Binding a charged surface on an HxlR family regulator

How does a small protein grip a surface where lysines and arginines lie among acidic groups and exposed nonpolar side chains? Charged groups are well served by water, so a binder that covers them has to offer something in return. Here the target is a DNA-binding HxlR family transcriptional regulator from Bacteroidota, and the binder is a helical minibinder of 86 residues.

Target sequence: MKKENSTNSINSQYLLNTCDFNYVLQLISGRWKSQIIFSIAHGNNRFSLIKNDLENISDQVLGRQLKMLEKEGIIERAEISETIPKGIKYTFTQKADSLIPLLRQLCYWGGQNRLTE

Starting binder: PSNSPAAKSAKAALIALAEKFAKAYLEENEEDDEEDVVEIMADMIVDEEPFQEFVKENGSGELAKELIKKAVKKMKKEVKAEKAAQ

Backbone model:
């Protein structure tokens, strides 16, 4: 793809502000979606584990946020065939694999740049 | 159907838990799709003692899921009726 076909310069003003970045913000919007994503990334792949990791989230909020993340294609549900009774686990989709490291970089930047007072 | 006291106690505990969680959820999310609500309730409940005890006493996660589904349907009707009365 050649640069002289650069609808990118016109579209970049539009898309950077309205389409592509806002899509990412929508995926992680609200207090809980990013925290849920990080909890799963740290190995908390069951409802109860995530609930315990994220103090003060209600069951109802967690349940709805997990369903939204599933419908947005970030996580998927699977039965754990090895447990009795069969449990439910959450895993990241292929779509989400490249997103998680970017979110970690944003978290690091936030820690380095937030006001300390 | 099992008639042992343990099996009956485990069934009653599971139904009570499922109805409690479903009602609390549906009071805030009445418009959510019923099958989604059933999955959310199952995810909330599968690691809880009443679910695990029910499957231990009755040998069937499928029966537990059916009880959760019935609880969701029942609570959906109850929440709808309560809101219509307001």

All structures and binding changes come from a structure prediction model's assessment of each interface, and none is measured. Each candidate makes one mutation in the best design so far and is compared with that binder.

Q: What does G61Q do in the binder's fourth helix?

A: G61Q is predicted to improve binding and is carried forward. Glycine has no steady contact with the target, whereas glutamine rests against target P85 and K86 and hydrogen-bonds to the K86 backbone. The added side chain probably gives this helix a hold on the target loop.

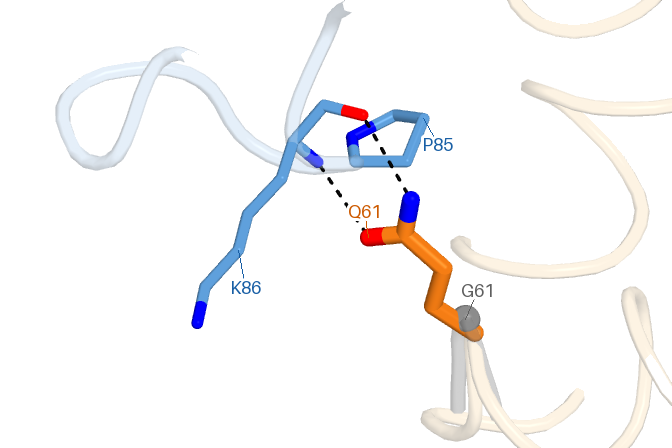
G61Q with target P85 and K86, showing the old side chain in gray, the new one in orange and target residues in blue. Each close-up shows one of several predicted models, with close polar atoms joined by dashes; the text goes by what most predictions agree on, which may be fewer bonds.

Q: How does F21K, in the first helix, fare?

A: F21K is expected to enhance affinity, and it joins G61Q in the best design so far. Phenylalanine only grazes target D59 and Q60, while lysine forms a salt bridge with D59. A positive charge seems more useful beside this acid than a poorly engaged ring.

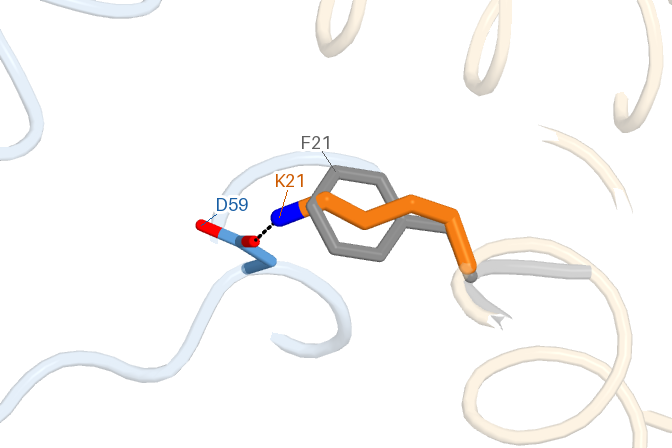
F21K with target D59.

Q: What about Y25Q, a turn farther along?

A: Y25Q is predicted to impair binding, so tyrosine stays. The ring lies against target Q60 and R64. Glutamine still touches Q60 and hydrogen-bonds to its backbone, but it leaves R64, and binder N29 also loses its hydrogen bond to that arginine. The ring may help hold R64 in position.

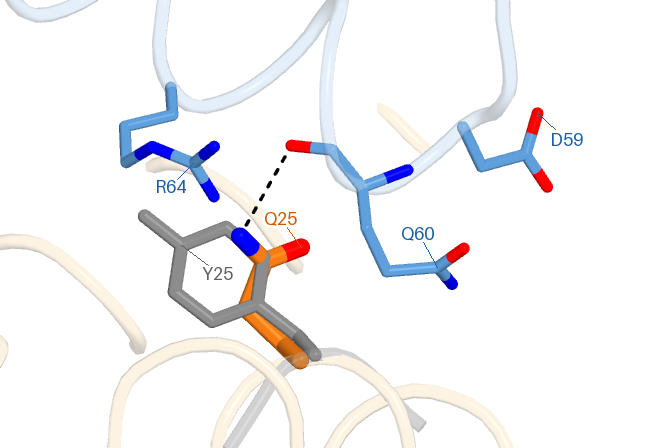
Y25Q with target D59, Q60 and R64.

Q: What follows from Q52V in the third helix?

A: Q52V leaves predicted binding about the same and is not kept. Valine touches target P85 just as glutamine does, which suggests that this contact does not need an amide.

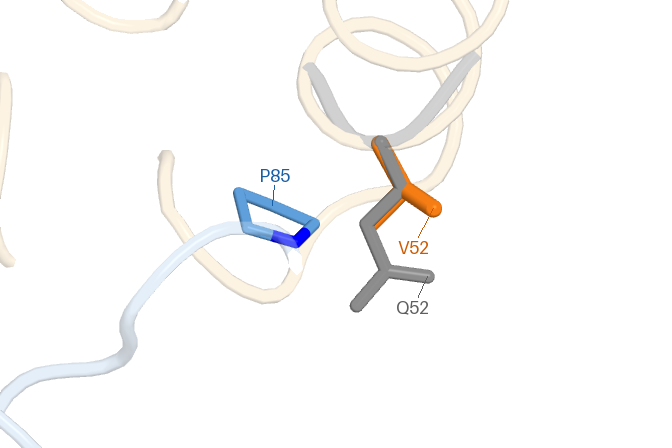
Q52V with target P85.

Q: What happens with E39F in the second helix?

A: E39F is expected to reduce affinity sharply and is dropped. Glutamate forms salt bridges with target K67 and R77, despite lying near the like charge of target E70. Phenylalanine contacts target I88 instead. Binder Y25 and D32 also lose their contacts with target R64, and binder I40 comes away from K67, so the damage appears to spread beyond the missing charge.

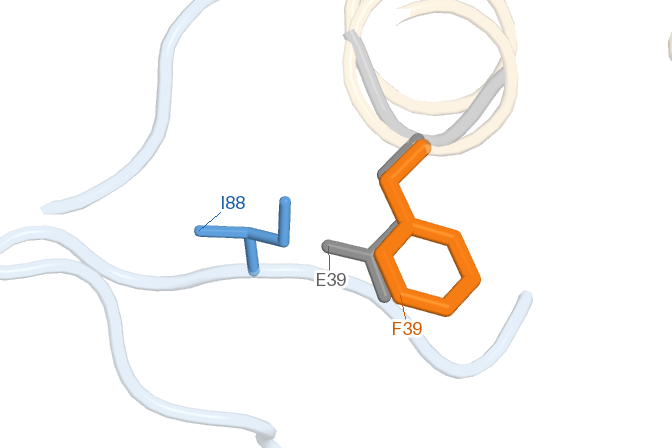
E39F with target I88, the old binder laid onto the new pose.

Q: How does a positive charge, Q52K, compare with glutamine?

A: With Q52K, expected affinity is essentially unchanged, and glutamine remains. Lysine keeps the contact with target P85 and finds no acidic partner on the target.

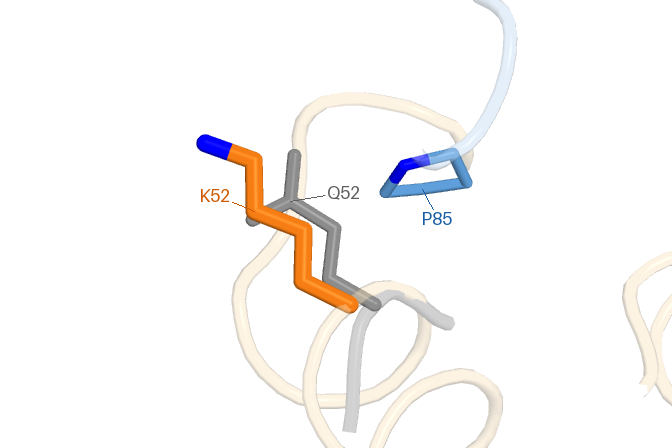
Q52K with target P85.

Q: What does the larger side chain of Q52R do?

A: Q52R makes no clear difference to predicted binding and is set aside. Arginine, too, leans on target P85. That proline seems to accept quite varied side chains from this position.

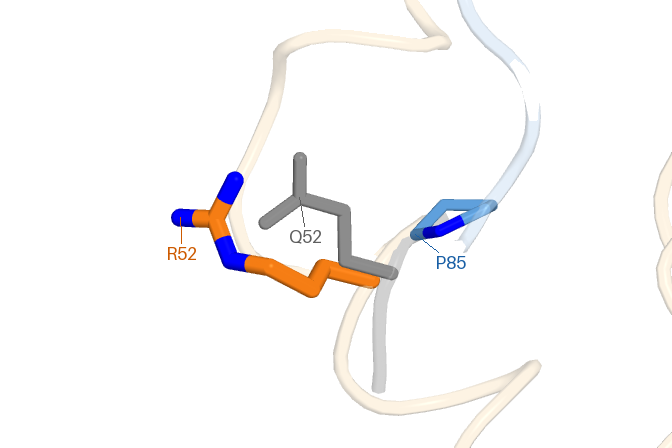
Q52R with target P85.

Q: How does M44F, in the second helix, turn out?

A: M44F is predicted to impair binding severely, so methionine stays. Methionine nestles against target F47 and D59. Phenylalanine keeps both neighbors and also reaches target G63, so lost contacts do not explain the result. A rigid ring may fit poorly where a flexible chain can adapt.

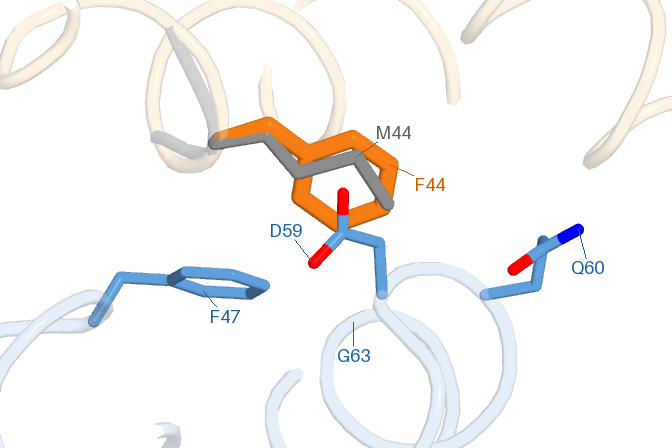
M44F with target F47, D59, Q60 and G63.

Q: What if the neighboring acid becomes an amide, D43N?

A: D43N is expected to reduce affinity greatly and is not adopted. Aspartate forms a salt bridge with target R77, sits against target I88 and Y90, and hydrogen-bonds to Y90. Asparagine retains only the hydrogen bond, and a salt bridge between binder K65 and target E79 also disappears. These losses come together, so the cost cannot be assigned to the charge alone.

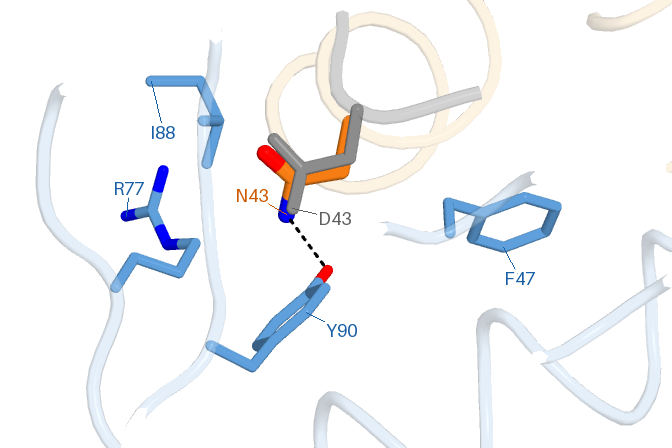
D43N with target F47, R77, I88 and Y90.

Q: What does D47F do in the loop after the second helix?

A: D47F is predicted to impair binding by a wide margin, and aspartate is retained. The acid pairs with target R46 and hydrogen-bonds to target S48. The ring instead lies against target R46, I80 and G87, and binder K65 loses its bridge to target E79. Nonpolar contact appears to be a poor substitute for these polar links.

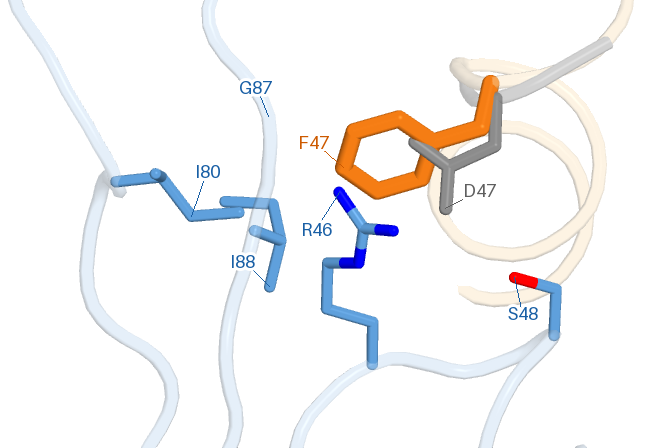
D47F with target R46, S48, I80, G87 and I88.

Q: How about D36A, early in the second helix?

A: D36A is expected to reduce affinity and is left behind. Alanine still touches target K67 but cannot make aspartate's salt bridge with target K71, a likely source of the cost. Elsewhere, binder D47 settles against target S48, while binder Y25 loses contact with target R64.

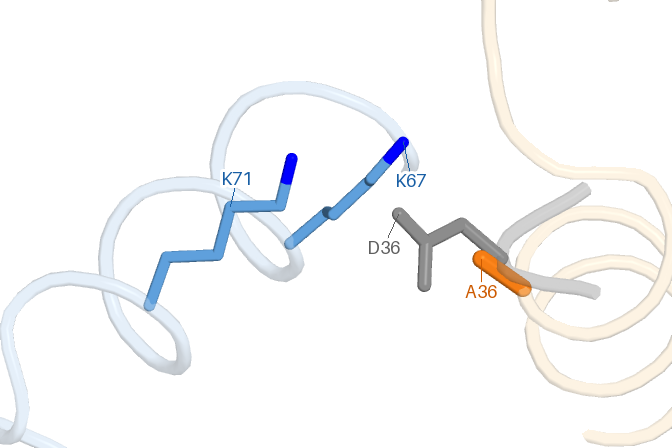
D36A with target K67 and K71.

Q: What comes of placing an aromatic ring in that helix with D43Y?

A: D43Y is predicted to impair binding heavily and is discarded. The model cannot place this candidate on the target with confidence, so its contacts are unknown. Tyrosine may be too bulky for the space that aspartate occupies beside target R77, I88 and Y90.

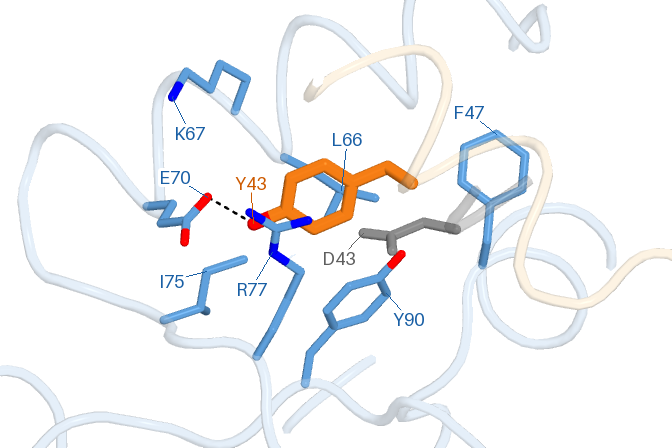
D43Y with target residues including F47, R77 and Y90.

Q: What if D43G removes the side chain altogether?

A: D43G is expected to leave affinity about level, and it is not carried forward. Glycine only brushes target F47, R77, I88 and Y90. Binder E39 loses its bridge to R77, but binder D36 gains one to target K67 and binder V46 meets I88. These shifts may compensate. An acid is therefore not indispensable here in the model, and asparagine and tyrosine may suffer partly from how they fit.

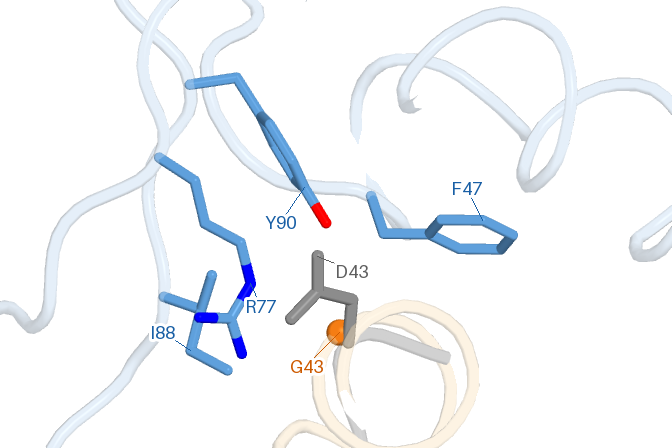
D43G with target F47, R77, I88 and Y90.

Q: What is the effect of A24D in the first helix?

A: Predicted binding holds steady with A24D, so alanine stays. Alanine rests on target Q60, whereas aspartate scarcely touches it. This contact seems to contribute little.

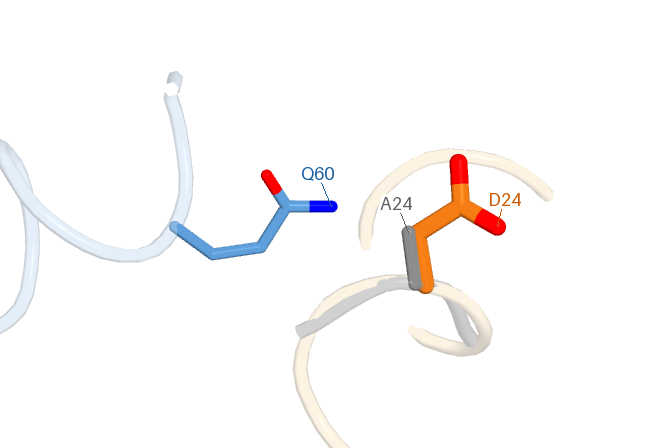
A24D with target Q60.

Q: How does A42E, in the second helix, compare?

A: A42E is predicted to improve binding and enters the best design so far. Alanine has no lasting target contact, but glutamate forms a salt bridge with target R77. Binder E39 gives up its own bridge to R77, and binder D43 gains contact with target F47. Position 42 may offer a better approach to the arginine than position 39.

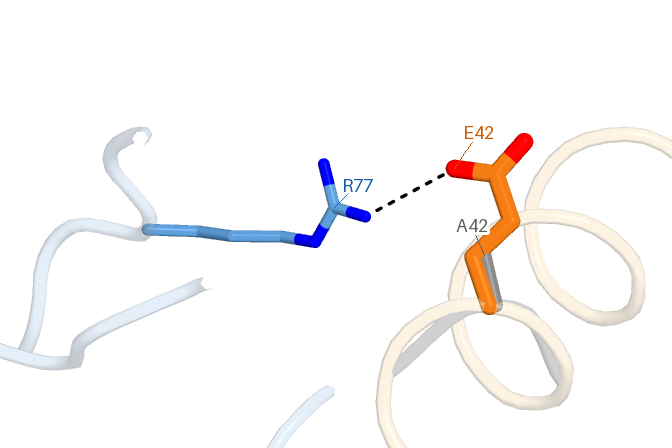
A42E with target R77.

Q: What happens when an amide becomes an acid in Q61E?

A: Q61E is expected to reduce affinity, so glutamine is kept. Glutamate preserves the contacts with target P85 and K86, including the backbone hydrogen bond, and binder E39 regains its bridge to target R77. The contacts do not explain the decline, though partly shielding a charge from water could be costly.

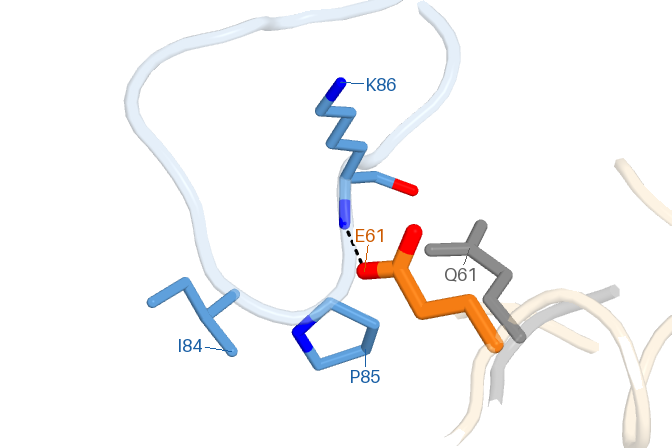
Q61E with target I84, P85 and K86.

The best design overall carries F21K, A42E and G61Q. It is predicted to bind far better than the start, and its interface is modelled with confidence.

Final binder: PSNSPAAKSAKAALIALAEKKAKAYLEENEEDDEEDVVEIMEDMIVDEEPFQEFVKENGSQELAKELIKKAVKKMKKEVKAEKAAQ

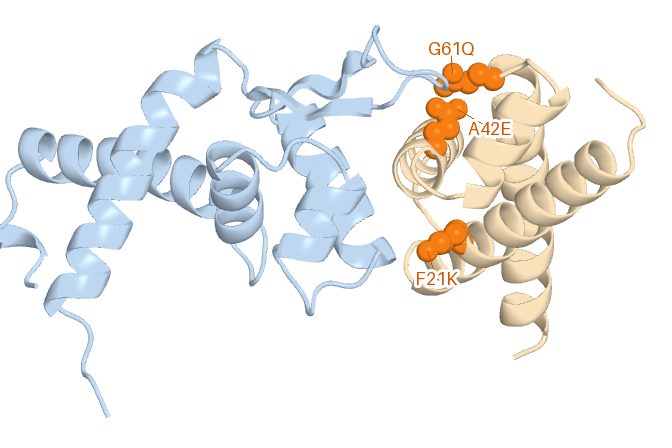
The final complex, with the target in pale blue, the binder in pale orange and side chains that differ from the start as orange spheres.

What does this target want from a binder? The predictions favor acids along the second helix and its flanking loops, each facing a basic residue: binder D32 with target R64, D36 with K71, E39 with K67, E42 and D43 with R77, and D47 with R46. In the opposite sense, binder K21 and K65 pair with target D59 and E79. The predictions also favor tyrosine at binder position 25 against target Q60 and R64, flexible methionine at 44 against target F47, and neutral glutamine at 61 to reach the backbone of target K86.

Binder positions 24 and 52 tolerate the mutations tried, and 43 tolerates glycine. The predictions argue against phenylalanine at 39, 44 or 47, asparagine or tyrosine at 43, glutamine at 25, alanine at 36 and glutamate at 61.